# Tuning a minibinder against a DUF6884 domain-containing protein

The starting design was a 77-residue minibinder that lay with one strand and one helix against its target, a DUF6884 domain-containing protein from Actinomycetes. All structures and binding outcomes described here were computed, and none was measured.

Target sequence: MTTPTAGRMTATARPVASTGGLVVIGCSRRKRAGTTPVAALELYQGWCFPQLRERIAGRPEYRSRTLILSARHGLLGADDQITPYHQVLTPERALSQRDIVRTALVGHLKRSAAREVLLLLEPLYFEMLGLPPLPVVHLVSDPVTHWPQVTRVLDGWGWTA

Starting design: MSILRRGDRGDVTLRDRDGNEHTFPEIRILSVRERDGVQELELSLDREETEELLEFLARENFIGITIIIRQAERRRR

Predicted starting complex, target first:
Amino acid sequence: MTTPTAGRMTATARPVASTGGLVVIGCSRRKRAGTTPVAALELYQGWCFPQLRERIAGRPEYRSRTLILSARHGLLGADDQITPYHQVLTPERALSQRDIVRTALVGHLKRSAAREVLLLLEPLYFEMLGLPPLPVVHLVSDPVTHWPQVTRVLDGWGWTA
Amino acid sequence: MSILRRGDRGDVTLRDRDGNEHTFPEIRILSVRERDGVQELELSLDREETEELLEFLARENFIGITIIIRQAERRRR
Repeated sequence: MTTPTAGRMTATARPVASTGGLVVIGCSRRKRAGTTPVAALELYQGWCFPQLRERIAGRPEYRSRTLILSARHGLLGADDQITPYHQVLTPERALSQRDIVRTALVGHLKRSAAREVLLLLEPLYFEMLGLPPLPVVHLVSDPVTHWPQVTRVLDGWGWTA
Repeated sequence: MSILRRGDRGDVTLRDRDGNEHTFPEIRILSVRERDGVQELELSLDREETEELLEFLARENFIGITIIIRQAERRRR
């Protein structure tokens, strides 16, 4: 027997009317040049940020549900204004920032009422974020290569391109 | 892969980038699917199981897997 019911269970996780879950994406090393503050979603230029912006930047309701985990700033909203910086994430820093990041995440969860999260994180960033206190966690560890898997989650939330 | 009904318990084996395997035993498996060459696992985990999985993922570099975790309330094992 195959698992055809799995598709239905994934589909029933799609929120009706709530605009879906939250996206948490880890920052990239490459950043926009300059000294003028920009929205966090616009700052990072590498990894899967171009694909994510193409999908969500035009929709404020999606941006408000998109969080960026920064090695320097902790957990940012997509529209938070920041300037370029250099900060390497180390195991020691990831651990030291975990409580601050956790507190911020809980705050975002309360405001959004989200029940699902999509994690677009490299391994060390999982350590900094810790366990999301949500019923459903979607993990796509290599979103550049597997962007269709990301889009399937977003489509399931009703987030259209 | 053996025949799996939604919610059956089974072992989940993940392979790291060095080729070493790690097995999480007796995990409640909701679905296993292959989409565009990527294996997608939908799992029902309690808090302890979720913490173990996420801690393992934080230490290892995985390739080509998508995991959906439905976090259950703590239950007897």

The binder's sixth strand paired with a target strand, with backbone hydrogen bonds from binder I67, I69 and Q71 to target L139, V137 and P135, respectively. On the binder's helix, T50, E51 and L54 gathered around target L131, and A58 rested against target E127. Elsewhere, binder V38 touched target H146 and Q149, and binder D36 formed a salt bridge with target R152.

Each trial made one or more replacements in the best binder design so far, called the parent.

## Trial 1: I63S

There was reason to expect weaker binding from I63S. The binder's loop residue I63 had no steady contact with the target, yet the serine variant could not be placed with confidence. The contacts did not explain the loss, and isoleucine stayed.

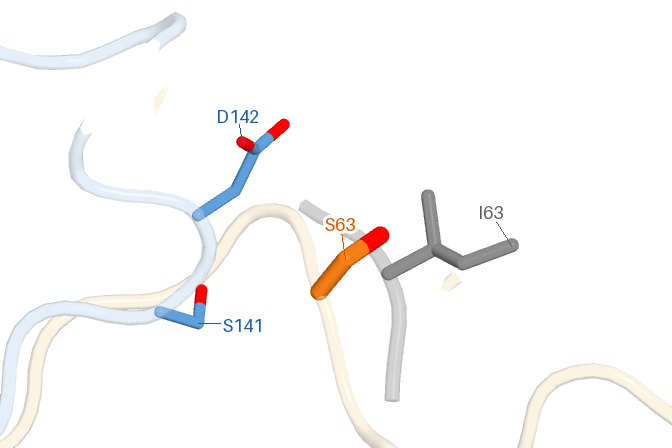
I63S near target S141 and D142, with the old side chain in gray, the new one in orange and target residues in blue. Here and below, any dashes link polar atoms that lie close in one sampled model; only those that persist from model to model count as bonds in the text.

## Trial 2: I3D+R33E+T50W

I3D+R33E+T50W gave a worse predicted binder. Of these binder positions, only T50 had steadily touched the target, at L131, and the variant had no reliable pose. Tryptophan may have been too bulky there, although either new negative charge could also have been responsible.

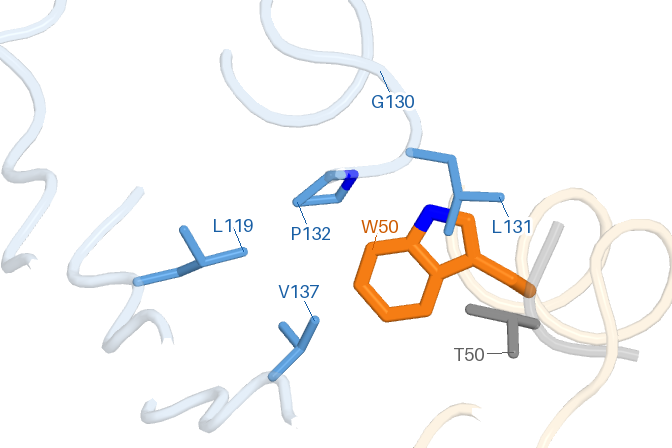
T50W among target L119, G130, L131, P132 and V137.

## Trial 3: R47P+I65L+T66Y

Relative to the parent, R47P+I65L+T66Y was predicted to bind far better. On the pairing strand, T66 had only grazed the target, whereas Y66 hydrogen-bonded to target H138 and lay against H138, V140 and V153. Tyrosine suits such a mixed surface, offering a ring to the valines and a hydroxyl for polar partners.

Binder L65 gained backbone hydrogen bonding to target S141, which I65 had merely brushed, while P47, like R47, hardly reached target L131. Binder E51 traded its contact with target L131 for a salt bridge to target R98, binder L54 reached target F126, and binder R70 eased away from target V136. Longer strand pairing and the added ring plausibly helped, but no replacement was tested alone. All three entered the new parent.

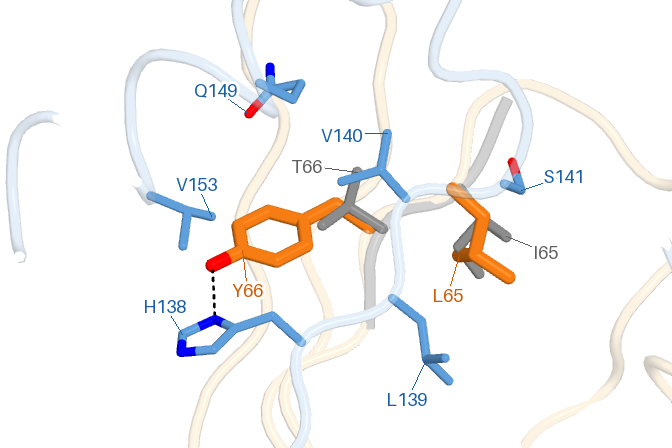
T66Y and I65L with target H138, L139, V140, S141, Q149 and V153.

## Trial 4: A58E

A58E was flagged for a large predicted loss of affinity. Alanine on the binder's helix had sat against target E127, and with glutamate no convincing complex emerged. A longer, negatively charged side chain probably both crowded and repelled E127.

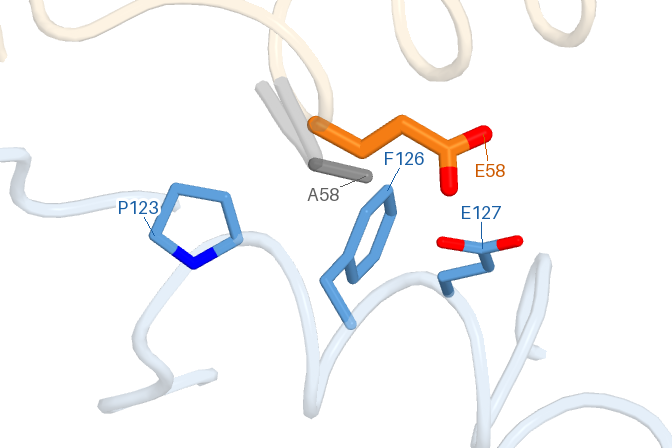
A58E beside target P123, F126 and E127.

## Trial 5: L57F+I69L+R70M

Much weaker binding was expected from L57F+I69L+R70M. Binder L57 had rested on target F126 and binder I69 on target V137 and L139, while binder R70 had skimmed target P135 and V136. The variant's placement was uncertain. Reshaping fitted hydrophobic side chains can be costly, but the blame could not be divided here.

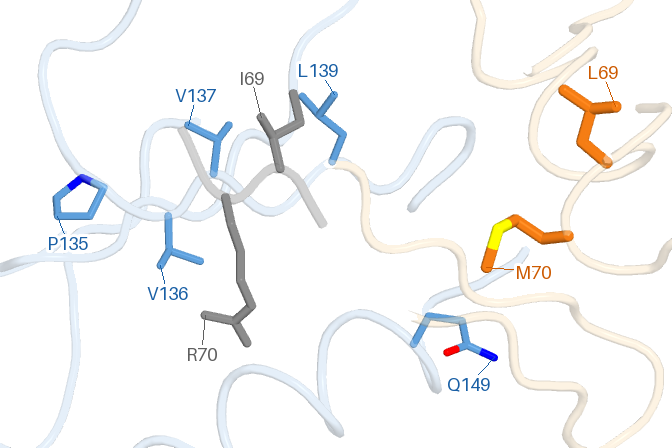
I69L and R70M near target P135, V136, V137 and L139, with the variant laid onto the parent's pose.

## Trial 6: I67A

I67A made a far worse binder in the prediction. I67 had engaged target L139 through both backbone and side chain, and the alanine variant found no dependable pose. Alanine offers less hydrophobic surface and favors strands less, so packing and pairing may both have suffered.

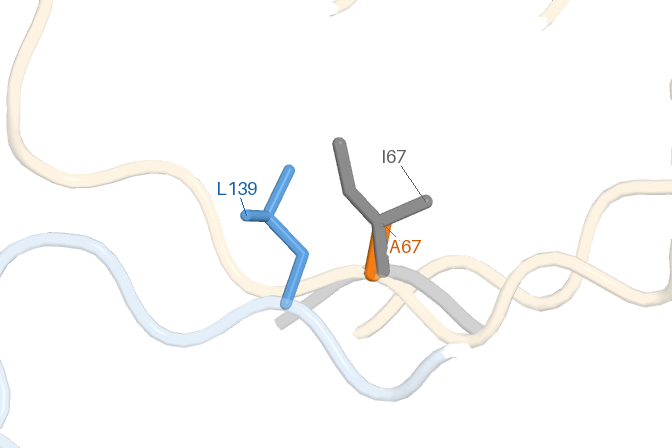
I67A opposite target L139.

## Trial 7: R17K+P47I+L65G

Compared with the parent, R17K+P47I+L65G was modelled as a poorer binder. Position 17 stayed off the interface, I47 settled onto target L131, and G65 kept the backbone bonds to target S141. Despite some new contacts elsewhere, binder E51 lost its salt bridge to target R98 and binder L54 left target L139. Glycine may have loosened the strand, though its effect was not isolated.

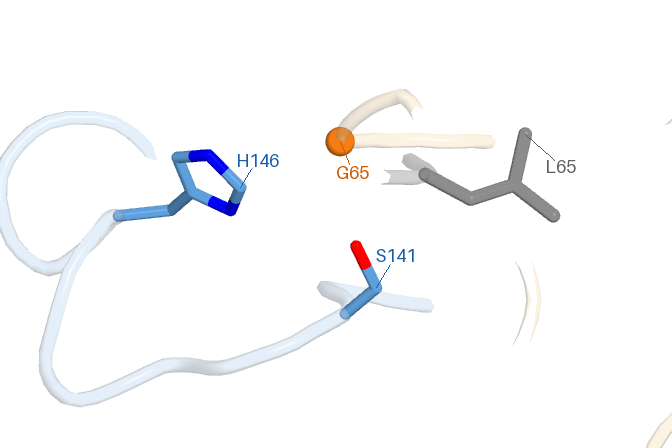
L65G near target S141 and H146.

## Trial 8: Y66H

Y66H registered as roughly neutral for predicted affinity. Histidine kept the hydrogen bond to target H138 and the contact with V140, gave up packing against H138 and V153, and added a hydrogen bond to target Q149. A smaller polar ring apparently served about as well. The parent retained tyrosine.

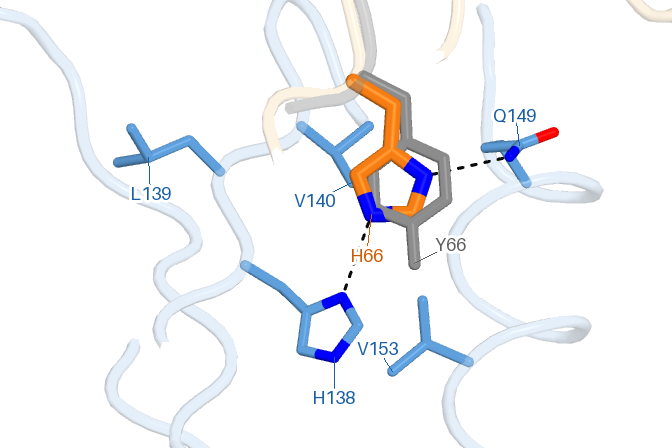
Y66H among target H138, V140, Q149 and V153.

## Trial 9: R17Y+V38K+L54E

The prediction pointed to much weaker binding for R17Y+V38K+L54E. Binder L54 had nestled among target F126, L131 and L139, binder V38 had met target H146 and Q149, and R17 had made no lasting contact. No trustworthy pose remained. Burying glutamate in a hydrophobic patch was a likely cause, though the other replacements may have contributed.

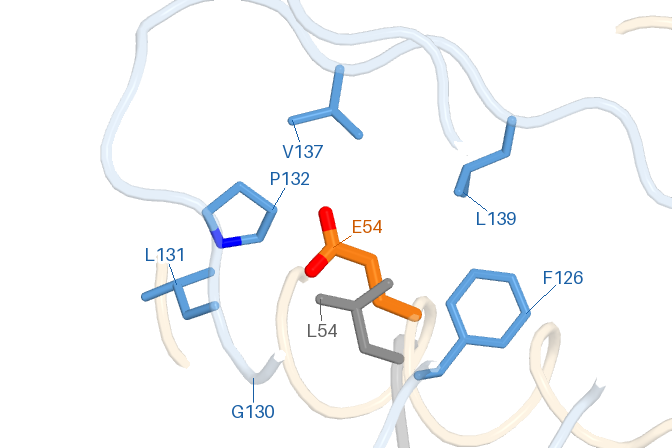
L54E facing target F126, L131 and L139, with the variant laid onto the parent's pose.

## Trial 10: V38I+Y66R+R70E

V38I+Y66R+R70E yielded a far worse computed binder, without a well-defined position on the target. It put a flexible, charged side chain where Y66 had covered target H138, V140 and V153. It also enlarged the residue against target H146 and reversed the charge near target V136, so several explanations remained open.

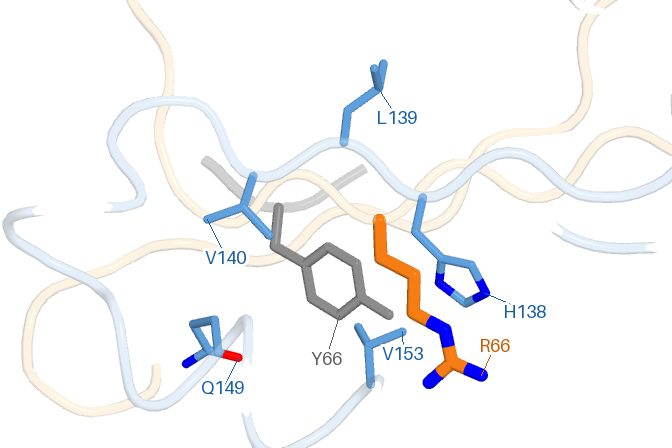
Y66R near target H138, V140, Q149 and V153, with the variant laid onto the parent's pose.

## Trial 11: R70M

Relative to the parent, R70M was predicted to bind far more poorly. Methionine lay against target V136, which arginine had scarcely reached, and other contacts appeared too. However, binder T50 left target L131, and binder Q71 lost its hydrogen bond to the backbone of target P132. These shifts did not clearly explain so large a loss. R70M alone could have accounted for trial 5, leaving the effects of L57F and I69L unresolved.

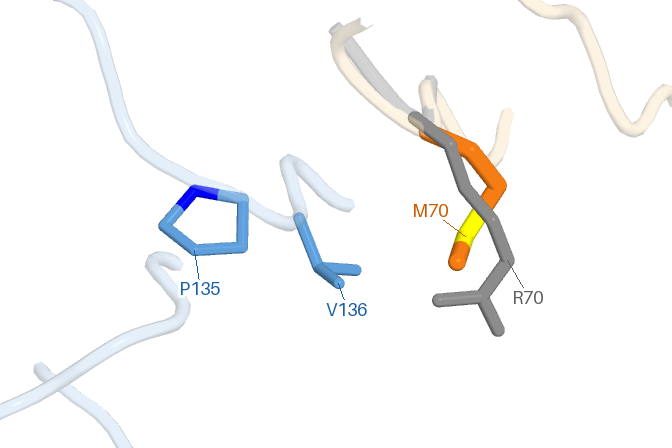
R70M beside target P135 and V136.

## Trial 12: I67V

I67V drew a flag for a large loss of predicted affinity. Valine preserved the backbone bond to target L139 but no longer packed against it, and a new salt bridge from binder E40 to target R152 did not compensate. Since valine also favors strands, isoleucine's extra reach seemed to be what mattered.

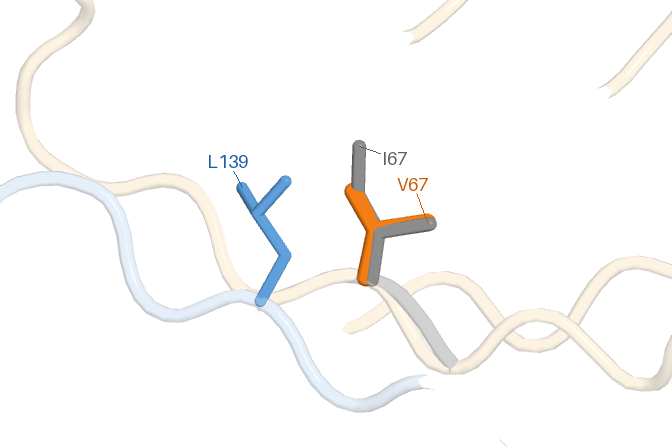
I67V opposite target L139.

## Trial 13: T50L+I67F+R70F

There was reason to expect much weaker binding from T50L+I67F+R70F. L50 still touched target L131, and F67 still touched target L139 but lost the backbone bond to it. F70 now also met L139, well along the target strand from where R70 had sat, suggesting that the pairing had slipped. Binder L54 also parted from target L131, and binder E51 from target R98.

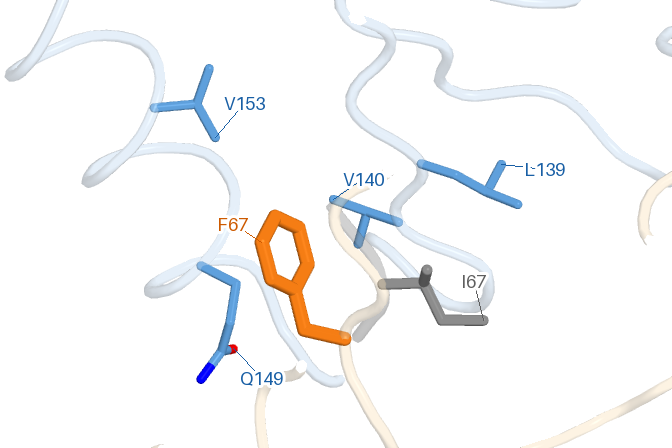
I67F near target L139, V140, Q149 and V153, with the parent laid onto the variant's pose.

## Trial 14: E60S

E60S gave a better predicted binder. In this binder loop, glutamate and serine alike only brushed target P123. Elsewhere, target Q149 gained contact with binder Y66 and lost it with binder R35 and V38. The contacts offered no clear explanation, although shedding a negative charge near the target helix bearing E127 might have helped. S60 was carried into the new parent.

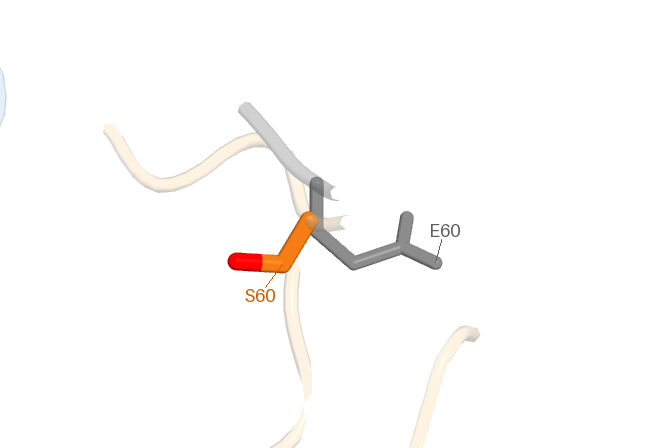
E60S, with no target residue close enough to be drawn.

## Trial 15: A58Y+L65F+I69N

Against this parent, A58Y+L65F+I69N was modelled as a far poorer binder, and its pose was unreliable. Large rings replaced A58, next to target E127, and L65, paired with target S141. Polar asparagine replaced the isoleucine covering target V137 and L139. Crowding, lost hydrophobic contact or both could have been at fault.

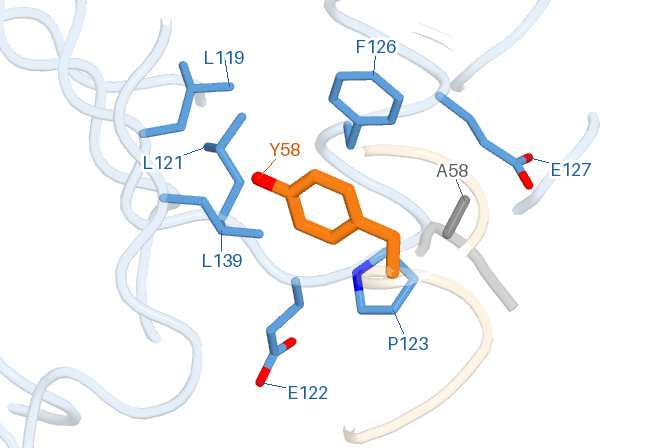
A58Y among target residues including P123, F126, E127 and L139.

## Trial 16: I67M

I67M was flagged for a loss of predicted affinity. Methionine kept both the backbone bond and the side-chain contact with target L139, while binder F62 lost its hydrogen bond to target S141 and binder V38 regained target Q149. The penalty was milder than for alanine or valine, suggesting that methionine had the reach but lacked isoleucine's branched shape.

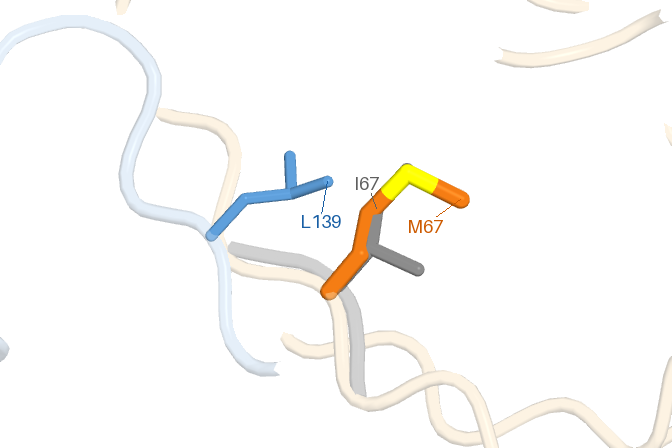
I67M opposite target L139.

## The final design and what the target wants

The best design, from trial 14, carried R47P+E60S+I65L+T66Y and was predicted to bind far better than the start, with a confidently modelled interface.

Final design: MSILRRGDRGDVTLRDRDGNEHTFPEIRILSVRERDGVQELELSLDPEETEELLEFLARSNFIGLYIIIRQAERRRR

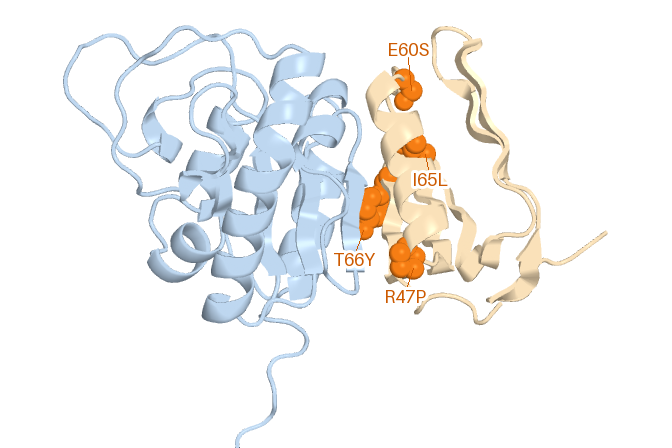
The whole final complex, with the target in pale blue, the binder in pale orange and side chains that differ from the start as orange spheres.

The predictions favored a binder strand whose positions 65, 67, 69 and 71 paired with the target backbone from S141 to P135. Isoleucine was the best residue tried at binder position 67, against target L139. Binder position 66 suited a polar ring, tyrosine or histidine, beside target H138 and V140. The best design also had L65, I69 and R70 on this strand, and arginine at 70 far outperformed methionine despite making little contact.

On the binder's helix, the favored design had leucines at 54 and 57 against the patch formed by target F126, L131 and L139, and a small alanine at 58. Serine was preferred to glutamate at loop position 60. The predictions argued against shortening binder I67, placing glutamate against target E127, or putting serine at binder position 63. Less directly, since these came in combinations, they also discouraged charge at binder positions 54 and 66, glycine at 65, a polar residue at 69, and bulky rings at 50, 58 and 67.